# Side-chain replacements in an antibody Fv against a CC/Se motif protein

The target was a CC/Se motif family (seleno)protein from Sporomusaceae, possibly a single domain of it: MLTFTEPARSLAREKKKPVYLEMAPIINECCFAMRESPAVRFGEPRDKSLYQLASIEGLSVYVPKELPDIPLKINVRNILGWKTLFVEGWKLA

The starting binder was an antibody Fv, its heavy (HC) and light (LC) chains each numbered sequentially: VH: QVQLLESGAELARPGASVKLSCKASGYSVGDGIWQWVRQRPGQGLEWIGAIDADTDEIRYSQKFKGKATLTADTSSSTASMQLSSLASEDSAVYYCARIVNLGEYWGQGTSVTVSS VL: DIQMTQSPSSLSASLGGKVTITCKANQDIRKGLAWYQHKPGKGPRLLIYYASTLASGISSRFSGSGSGRDYSFSISNLEPEDAATYYCLQYWSTATTFGGGTKLEIK

In silico complex, binder last:
């Protein structure tokens, strides 16, 4: 289940663009495969066939078909003076 | 791992323009913010500006407005800076950086020499 | 643009010692301050952001503090690799500004 904090919803509305979650590459280490947290980006993904377009809390969101069905929350953070969106709740499993 | 690959050294005449580029390699780390910094010989670091590649928001140091023009292309993971009306004081080493999530990645520096 | 006054401009210190560098802004920057290390032939390296938060992978020998206009940065247990020029950078305003730098030599 994917949700947004109120600041994240406000930032997304301000940008007036859809949001998509860009999956990190799979990292193979000896006997394990793992992925880091997805990036949250504004705009449309290049290959829309990998995504399902959804309306989440009034926002247009491209959700990757391979996104795990776990509780995820999109929040805002400040990176050296830039407000960006990021995913909370990502667990390496 | 992310690496930044910068364009090569530039030699230019006064009044000319040059375009420096910086490309992220490795796996996707998102769009991030690109920033540009320079260091003139014997001087400290000077911040030039930054661009958000996804939103096209651009920020400039007042000193570099009209001197520097920033662009970015998310499809190629490349940021560029054009320096116009070059003068001898623009001779410097120029650095690009990409700020992605909680990480910051820097280039090794690109030399620009302006001589007559 | 916000002006940053960094002190001292240079200093020398002994291995295993401790040094402290200061930056003063000409207005309140609300802890929107970072510290960078720069060595010749390499890109700058982020050490500290938000005045006191260590960047990922940075030794706890580096520390920062301050608020308002006045900020400090310290390196403890100096190692030969700490010889570099150090810069503060304010990012409170949209036009980010570096301090003048402090060249650290290790005796």
């Amino acid at each position: 289940m994917l949700t947004f904090t109120e600041p994240a919803r406000s930032l997304a509305r301000e940008k007036k663009k859809p949001v998509y979650l860009e999956m990190a590459p799979i990292i193979n280490e000896c006997c394990f495969a793992m992925r880091e947290s997805p990036a949250v980006r504004f705009g449309e993904p290049r290959d829309k066939s990998l995504y399902q377009l959804a309306s989440i809390e009034g926002l247009s969101v491209y959700v990757p078909k391979e996104l795990p069905d776990i509780p995820l929350k999109i929040n805002v953070r400040n990176i050296l003076g830039w407000k960006t969106l990021f995913v909370e709740g990502w667990k390496l499993a | 791992q992310v690496q930044l690959l910068e364009s090569g050294a530039e030699l230019a005449r006064p009044g000319a323009s040059v375009k420096l580029s910086c490309k992220a390699s490795g796996y996707s780390v998102g769009d991030g913010i690109w920033q540009w910094v320079r260091q003139r010989p014997g001087q400290g670091l000077e911040w030039i500006g930054a661009i958000d590649a996804d939103t096209d928001e651009i920020r400039y140091s007042q000193k570099f407005k009209g001197k520097a023009t920033l662009t970015a292309d998310t499809s190629s993971s490349t940021a560029s800076m054009q320096l116009s009306s070059l003068a001898s004081e623009d001779s410097a080493v120029y650095y690009c950086a990409r700020i992605v999530n909680l990480g910051e990645y820097w280039g090794q520096g690109t030399s620009v020499t302006v001589s007559s | 643009d916000i002006q940053m006054t960094q002190s001292p401009s240079s200093l020398s210190a002994s291995l295993g010692g401790k040094v402290t560098i200061t930056c003063k802004a000409n207005q309140d920057i609300r802890k929107g301050l970072a510290w960078y290390q720069h060595k010749p032939g390499k890109g700058p390296r982020l050490l500290i952001y938000y005045a006191s938060t260590l960047a990922s992978g940075i030794s706890s020998r580096f520390s920062g503090s301050g608020s308002g206009r006045d900020y400090s940065f310290s390196i403890s247990n100096l190692e030969p690799e700490d010889a570099a020029t150090y810069y503060c950078l304010q990012y409170w305003s949209t036009a980010t500004t570096f301090g003048g730098g402090t060249k650290l030599e290790i005796k």

All structures and binding effects described here were computed, and none was measured.

## Contacts around the target's Trp82 and Leu80

The first mutant combined HC Asp31Glu, Ala50Leu and Arg59Val. HC Asp31 had grazed the target's Arg41, while HC Ala50 and Arg59 lay against its Trp82, the arginine also hydrogen-bonding to the Gly81 backbone. When these replacements were applied, predicted binding weakened sharply, and no reliable bound structure emerged. Crowding beside Trp82 or loss of the hydrogen bond may have been responsible, but the effects could not be separated.

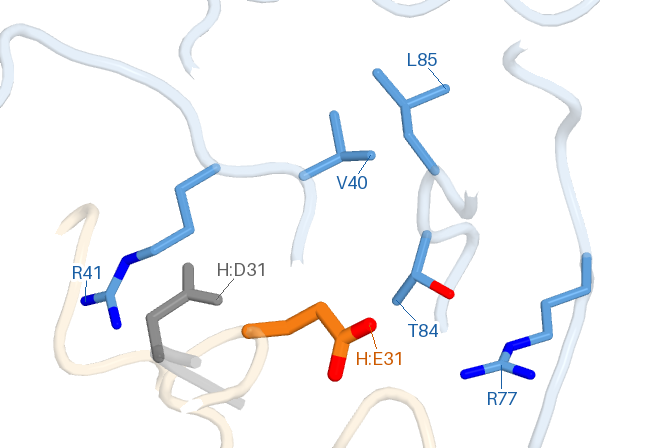
HC Asp31Glu near target Arg41, Arg77 and Thr84, with the old side chain gray, the new one orange and target residues blue. Throughout, dashed lines are the polar contacts of just the one model drawn; a bond that most other predictions lack is treated as absent in the text.

LC Tyr91Met replaced an aromatic ring in CDR-L3 that rested on the target's Leu80. With methionine in place, predicted binding fell steeply, and the Fv could not be placed with confidence. A flexible chain was presumably a poor substitute for the broad, rigid ring, although both can supply a nonpolar surface.

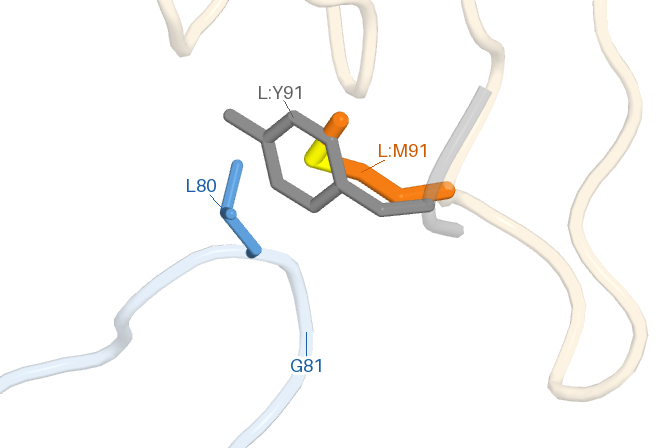
LC Tyr91Met beside target Leu80 and Gly81.

HC Ile99Phe enlarged a CDR-H3 residue that also touched Leu80. Introducing it gave looser modelled binding. The phenylalanine reached the target's Ile79 and Trp82 as well as Leu80, but the framework residue HC Thr74 lost its backbone hydrogen bond to target Arg46. The ring may have shifted the whole Fv, offsetting its wider nonpolar contact.

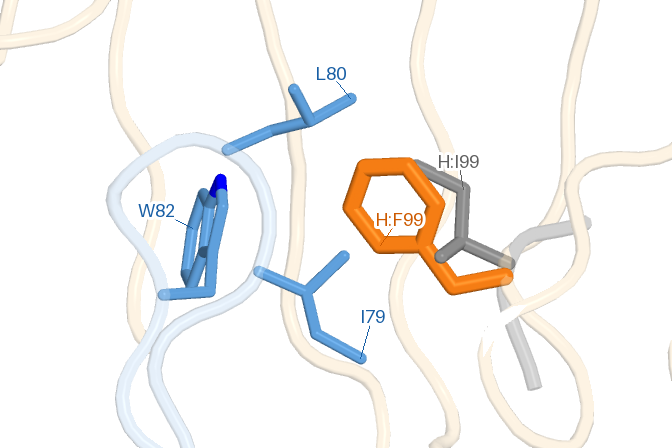
HC Ile99Phe with target Ile79, Leu80 and Trp82.

HC Asp54Gly, Ile99Val and Asn101Thr came together. HC Asp54 had formed a salt bridge with target Arg41 and a backbone hydrogen bond to Lys17, HC Ile99 had touched Leu80, and HC Asn101 had hydrogen-bonded to Arg77. When all three were applied, the predicted association weakened, and the starting design remained the baseline. The glycine bonded to target Phe42 backbone to backbone, the valine met Ile79 and Leu80, and the threonine lay against Arg77 while keeping the hydrogen bond. HC Val29 gained a backbone bond to Arg41, and HC Thr74 again lost its bond to Arg46. The missing salt bridge was a plausible cost, though it was not tested alone.

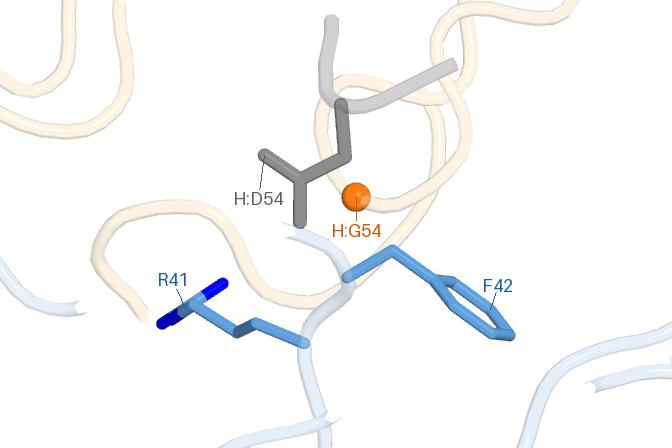
HC Asp54Gly beside target Arg41 and Phe42.

## CDR-H2 and neighbouring loops

HC Asp52Tyr replaced a carboxylate that sat against the target's Trp82. With tyrosine in place, predicted binding rose, and this mutant became the baseline. The ring contacted Phe42, Trp82 and Thr84, although HC Asp54 gave up its backbone bond to Lys17. An aromatic side chain probably suited this largely nonpolar strand surface better than a short charged one, which is costly to shield from water.

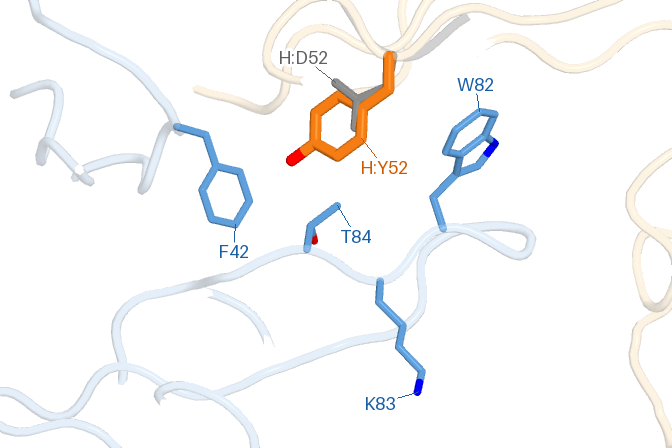
HC Asp52Tyr with target Phe42, Trp82 and Thr84.

HC Gly30Trp, Tyr52Met and Arg59Asn altered a glycine whose backbone bonded to target Arg41, the newly placed tyrosine, and the arginine that engaged Gly81 and Trp82. Introducing them produced much looser predicted binding, with no dependable model of the complex. Any of them could have contributed, since they added bulk where the backbone approached the target and removed long or flat side chains from Trp82.

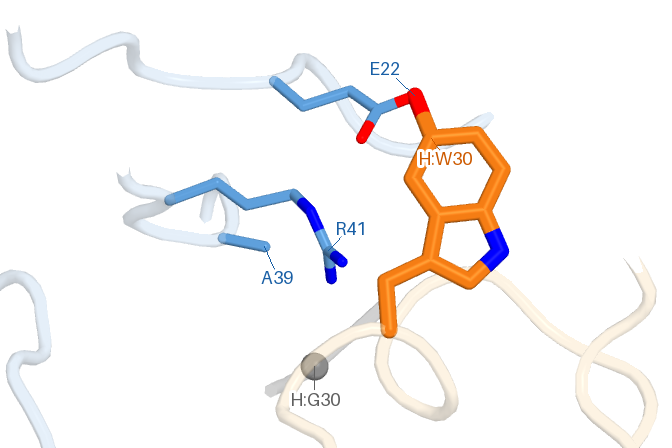
HC Gly30Trp near target Glu22, Ala39 and Arg41.

Another mutant joined HC Ser28Ala and Tyr52Gly with LC Ala34Ser. HC Ser28 had brushed target Glu22 and LC Ala34 had brushed Leu80, whereas HC Tyr52 covered Phe42, Trp82 and Thr84. When these were applied, computed binding weakened greatly. The new alanine made no consistent contact, the serine still skimmed Leu80, and the glycine only grazed Trp82. HC Asp54 lost a hydrogen bond to the Phe42 backbone. New contacts from HC Asp56 to Lys17, HC Asn101 to Arg77 and LC Tyr49 to Leu80 did not compensate. Removal of the ring was the likeliest cause, given its earlier benefit as a single replacement.

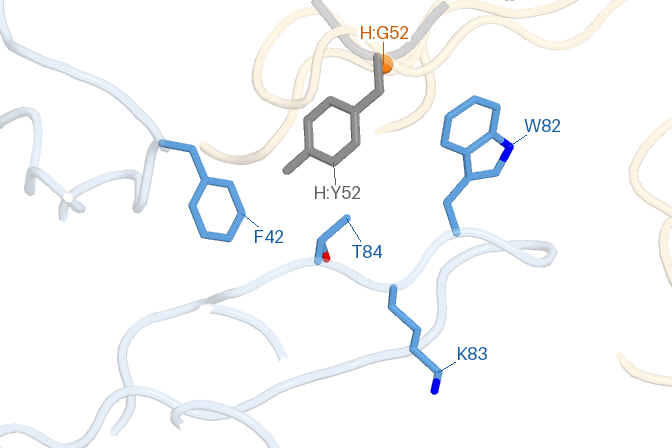
HC Tyr52Gly with target Phe42, Trp82 and Thr84.

## CDR-H1 and the light-chain rim

HC Asp31Pro and Ile99Leu were combined with LC Gly32Asn. In the baseline, HC Asp31 touched and hydrogen-bonded to target Thr84, HC Ile99 lay on Leu80, and LC Gly32 had no lasting contact. With these replacements in place, predicted binding rose, and all three were carried forward. The proline met Ile79 and Thr84, the leucine met Ile79 and Leu80, and the asparagine just reached Asn78. HC Asp56 gained a salt bridge to Lys17, while HC Tyr52 lost contact with Phe42 and HC Asp54 lost its bond to that residue's backbone. A stiffer CDR-H1 and a better aliphatic fit were both possible explanations, but no single replacement could be credited.

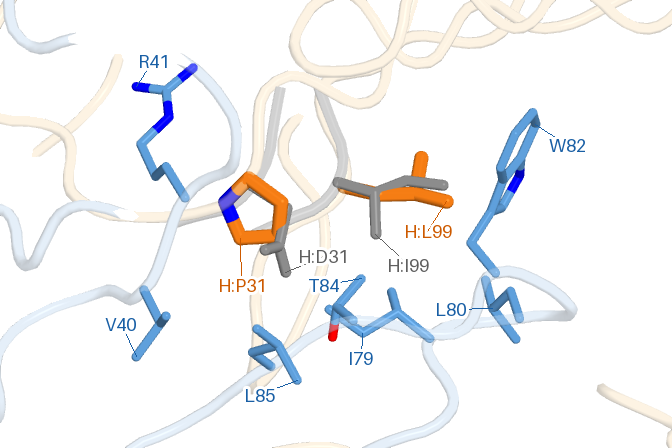
HC Asp31Pro and Ile99Leu with target Ile79, Leu80, Trp82 and Thr84.

HC Ile33Leu reshaped a side chain that rested on the target's Trp82. Introducing it left predicted binding steady, and it was not retained. The leucine kept Trp82 and added Ile79, while HC Tyr52 regained Phe42. The position apparently accepted either isomer, and the extra contacts brought no clear advantage.

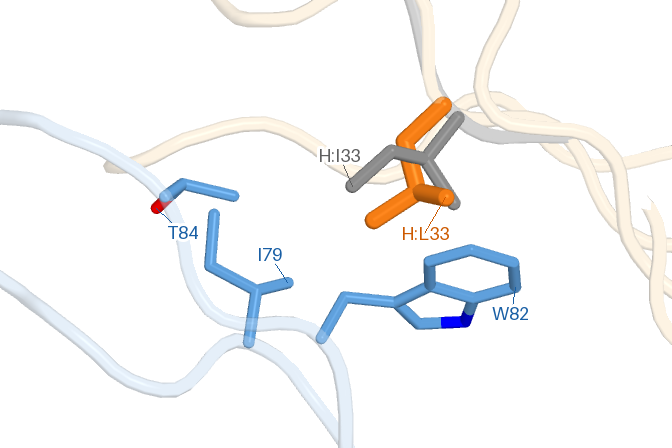
HC Ile33Leu with target Ile79, Trp82 and Thr84.

HC Ser28Ile replaced a residue that only skimmed target Glu22. When it was applied, modelled binding strengthened, and the mutant became the baseline. The isoleucine itself made only glancing contact with Glu22 and Arg41. However, HC Tyr27 left the target's Pro25 to lie against and hydrogen-bond with Glu22, which also gained a bond from the HC Gly30 backbone. The benefit therefore seemed indirect, with the branched side chain perhaps settling the loop against this strand.

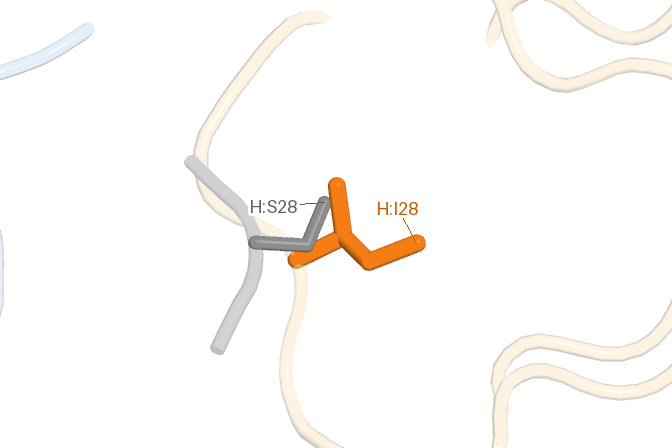
HC Ser28Ile, with no target residue near enough to be drawn.

LC Tyr49Lys changed a framework residue at the fringe of the target's Leu80. With lysine in place, predicted binding stayed level, and the baseline was kept. The lysine made no persistent contact, which suggested that the tyrosine's light touch had contributed little.

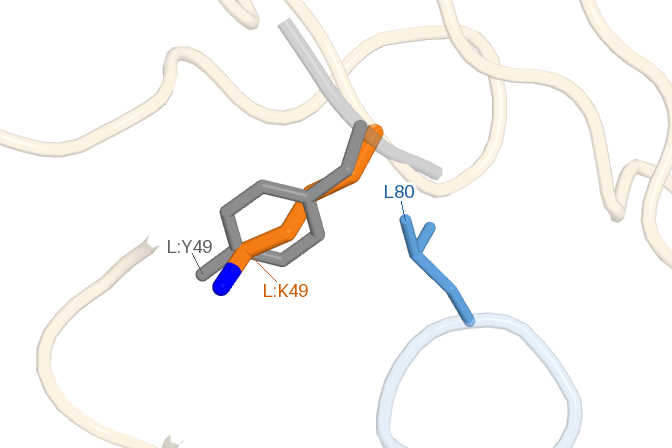
LC Tyr49Lys near target Leu80.

HC Gly30Pro replaced the glycine whose backbone now bonded to both Glu22 and Arg41 of the target. Introducing it gave far looser predicted binding. The proline did not engage the target, and HC Tyr27 and Val29 both lost Glu22, although HC Tyr52 and Asp54 recovered their Phe42 contacts. Proline lacks an amide hydrogen and restricts the backbone, so it probably disrupted the loop's fit. Together with the earlier tryptophan-containing mutant, this suggested a need for glycine's small size and flexibility.

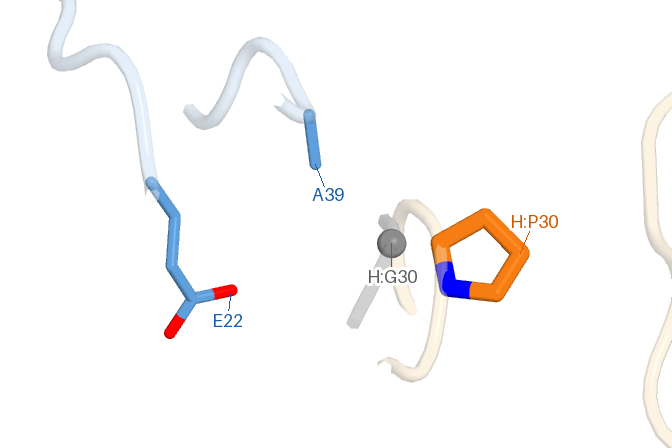
HC Gly30Pro near target Glu22 and Ala39.

HC Tyr27His, Val29His and Thr55Leu were tried together. HC Tyr27 had touched and hydrogen-bonded to target Glu22, HC Val29 had touched Glu22 and Ala24, and HC Thr55 had touched Lys15 and Phe42. When they were applied, predicted binding persisted about unchanged, and none was retained. HC His27 preserved the tyrosine's interactions. HC His29 hydrogen-bonded to Glu22 and the Ser37 and Ala39 backbones, and spread over Glu22, Met23, Ala24, Pro38 and Ala39. HC Leu55 added Lys17, HC Ile33 reached Ile79 and HC Tyr52 regained Phe42, but the salt bridge from HC Asp56 to Lys17 disappeared. That loss, or the cost of burying polar groups, may have cancelled the gains.

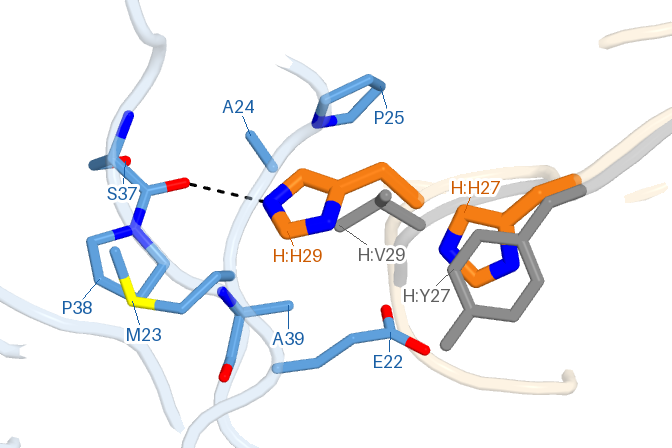
HC Val29His and Tyr27His with target Glu22, Met23, Ala24, Ser37, Pro38 and Ala39.

HC Pro31Arg replaced the proline that lay against target Thr84. With arginine in place, predicted binding fell sharply. The arginine still touched Thr84, and HC Asp54 regained hydrogen bonds to Lys17 and Phe42, while HC Asp56 lost its salt bridge. These contacts did not explain so large a drop. Lost loop rigidity or repulsion from the nearby target Arg41 may have contributed.

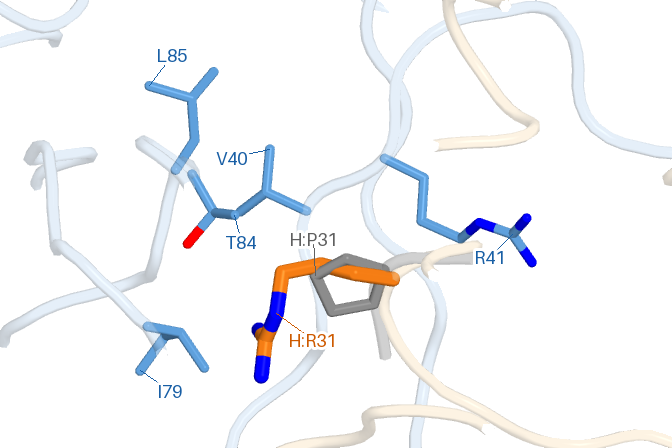
HC Pro31Arg near target Arg41, Ile79 and Thr84.

LC Tyr49Leu returned to the framework tyrosine that grazed target Leu80. Introducing it left computed binding steady, and the baseline stood. The leucine likewise only brushed Leu80. HC Tyr27 gained contact with Pro25 and HC Glu104 with Leu80, while HC Val29 lost Glu22. As with lysine, the position seemed too peripheral to matter much.

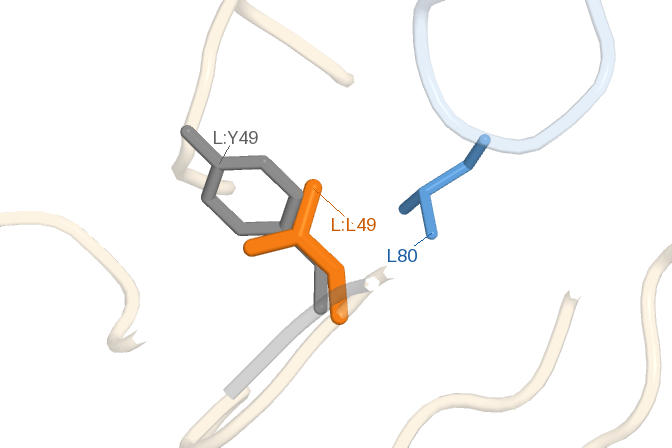
LC Tyr49Leu near target Leu80.

## The resulting complex

The best design carried HC Ser28Ile, Asp31Pro, Asp52Tyr and Ile99Leu with LC Gly32Asn. It was predicted to bind far better than the starting Fv, through a confidently modelled interface.

Its sequence was: VH: QVQLLESGAELARPGASVKLSCKASGYIVGPGIWQWVRQRPGQGLEWIGAIYADTDEIRYSQKFKGKATLTADTSSSTASMQLSSLASEDSAVYYCARLVNLGEYWGQGTSVTVSS VL: DIQMTQSPSSLSASLGGKVTITCKANQDIRKNLAWYQHKPGKGPRLLIYYASTLASGISSRFSGSGSGRDYSFSISNLEPEDAATYYCLQYWSTATTFGGGTKLEIK

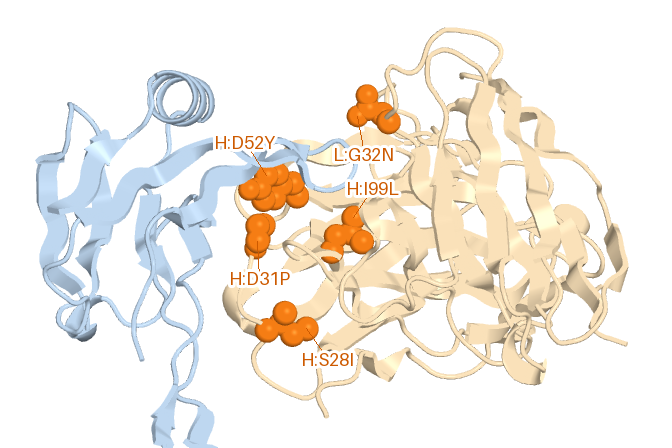
The whole final complex, with the target pale blue, the binder pale orange and side chains that differ from the start as orange spheres.

## What the target wants from a binder

The predictions favored close, largely nonpolar coverage of the target from Leu80 to Thr84. Trp82 was enclosed by an aromatic HC Tyr52, a small HC Ala50, an aliphatic HC Ile33 or Leu33, and the long chains of HC Glu57 and Arg59, the latter also bonding to the Gly81 backbone. Leu80 was best served by the ring of LC Tyr91 and a medium-sized aliphatic residue at HC 99.

Along the target's Glu22 and Arg41, the models favored a branched HC Ile28, a backbone free to hydrogen-bond at HC Gly30, and a compact HC Pro31 next to Thr84. Acidic HC Asp54, Asp56 and Glu57 complemented target Arg41, Lys17 and Lys15, respectively, although none was tested alone. HC Arg98 remained close to the like-charged Arg41, a possible liability that was never examined.

The predictions argued against proline at HC 30, arginine at HC 31, phenylalanine at HC 99 and giving up the ring at either HC 52 or LC 91. LC 49 tolerated varied chemistry, and added contacts did not by themselves ensure tighter predicted binding.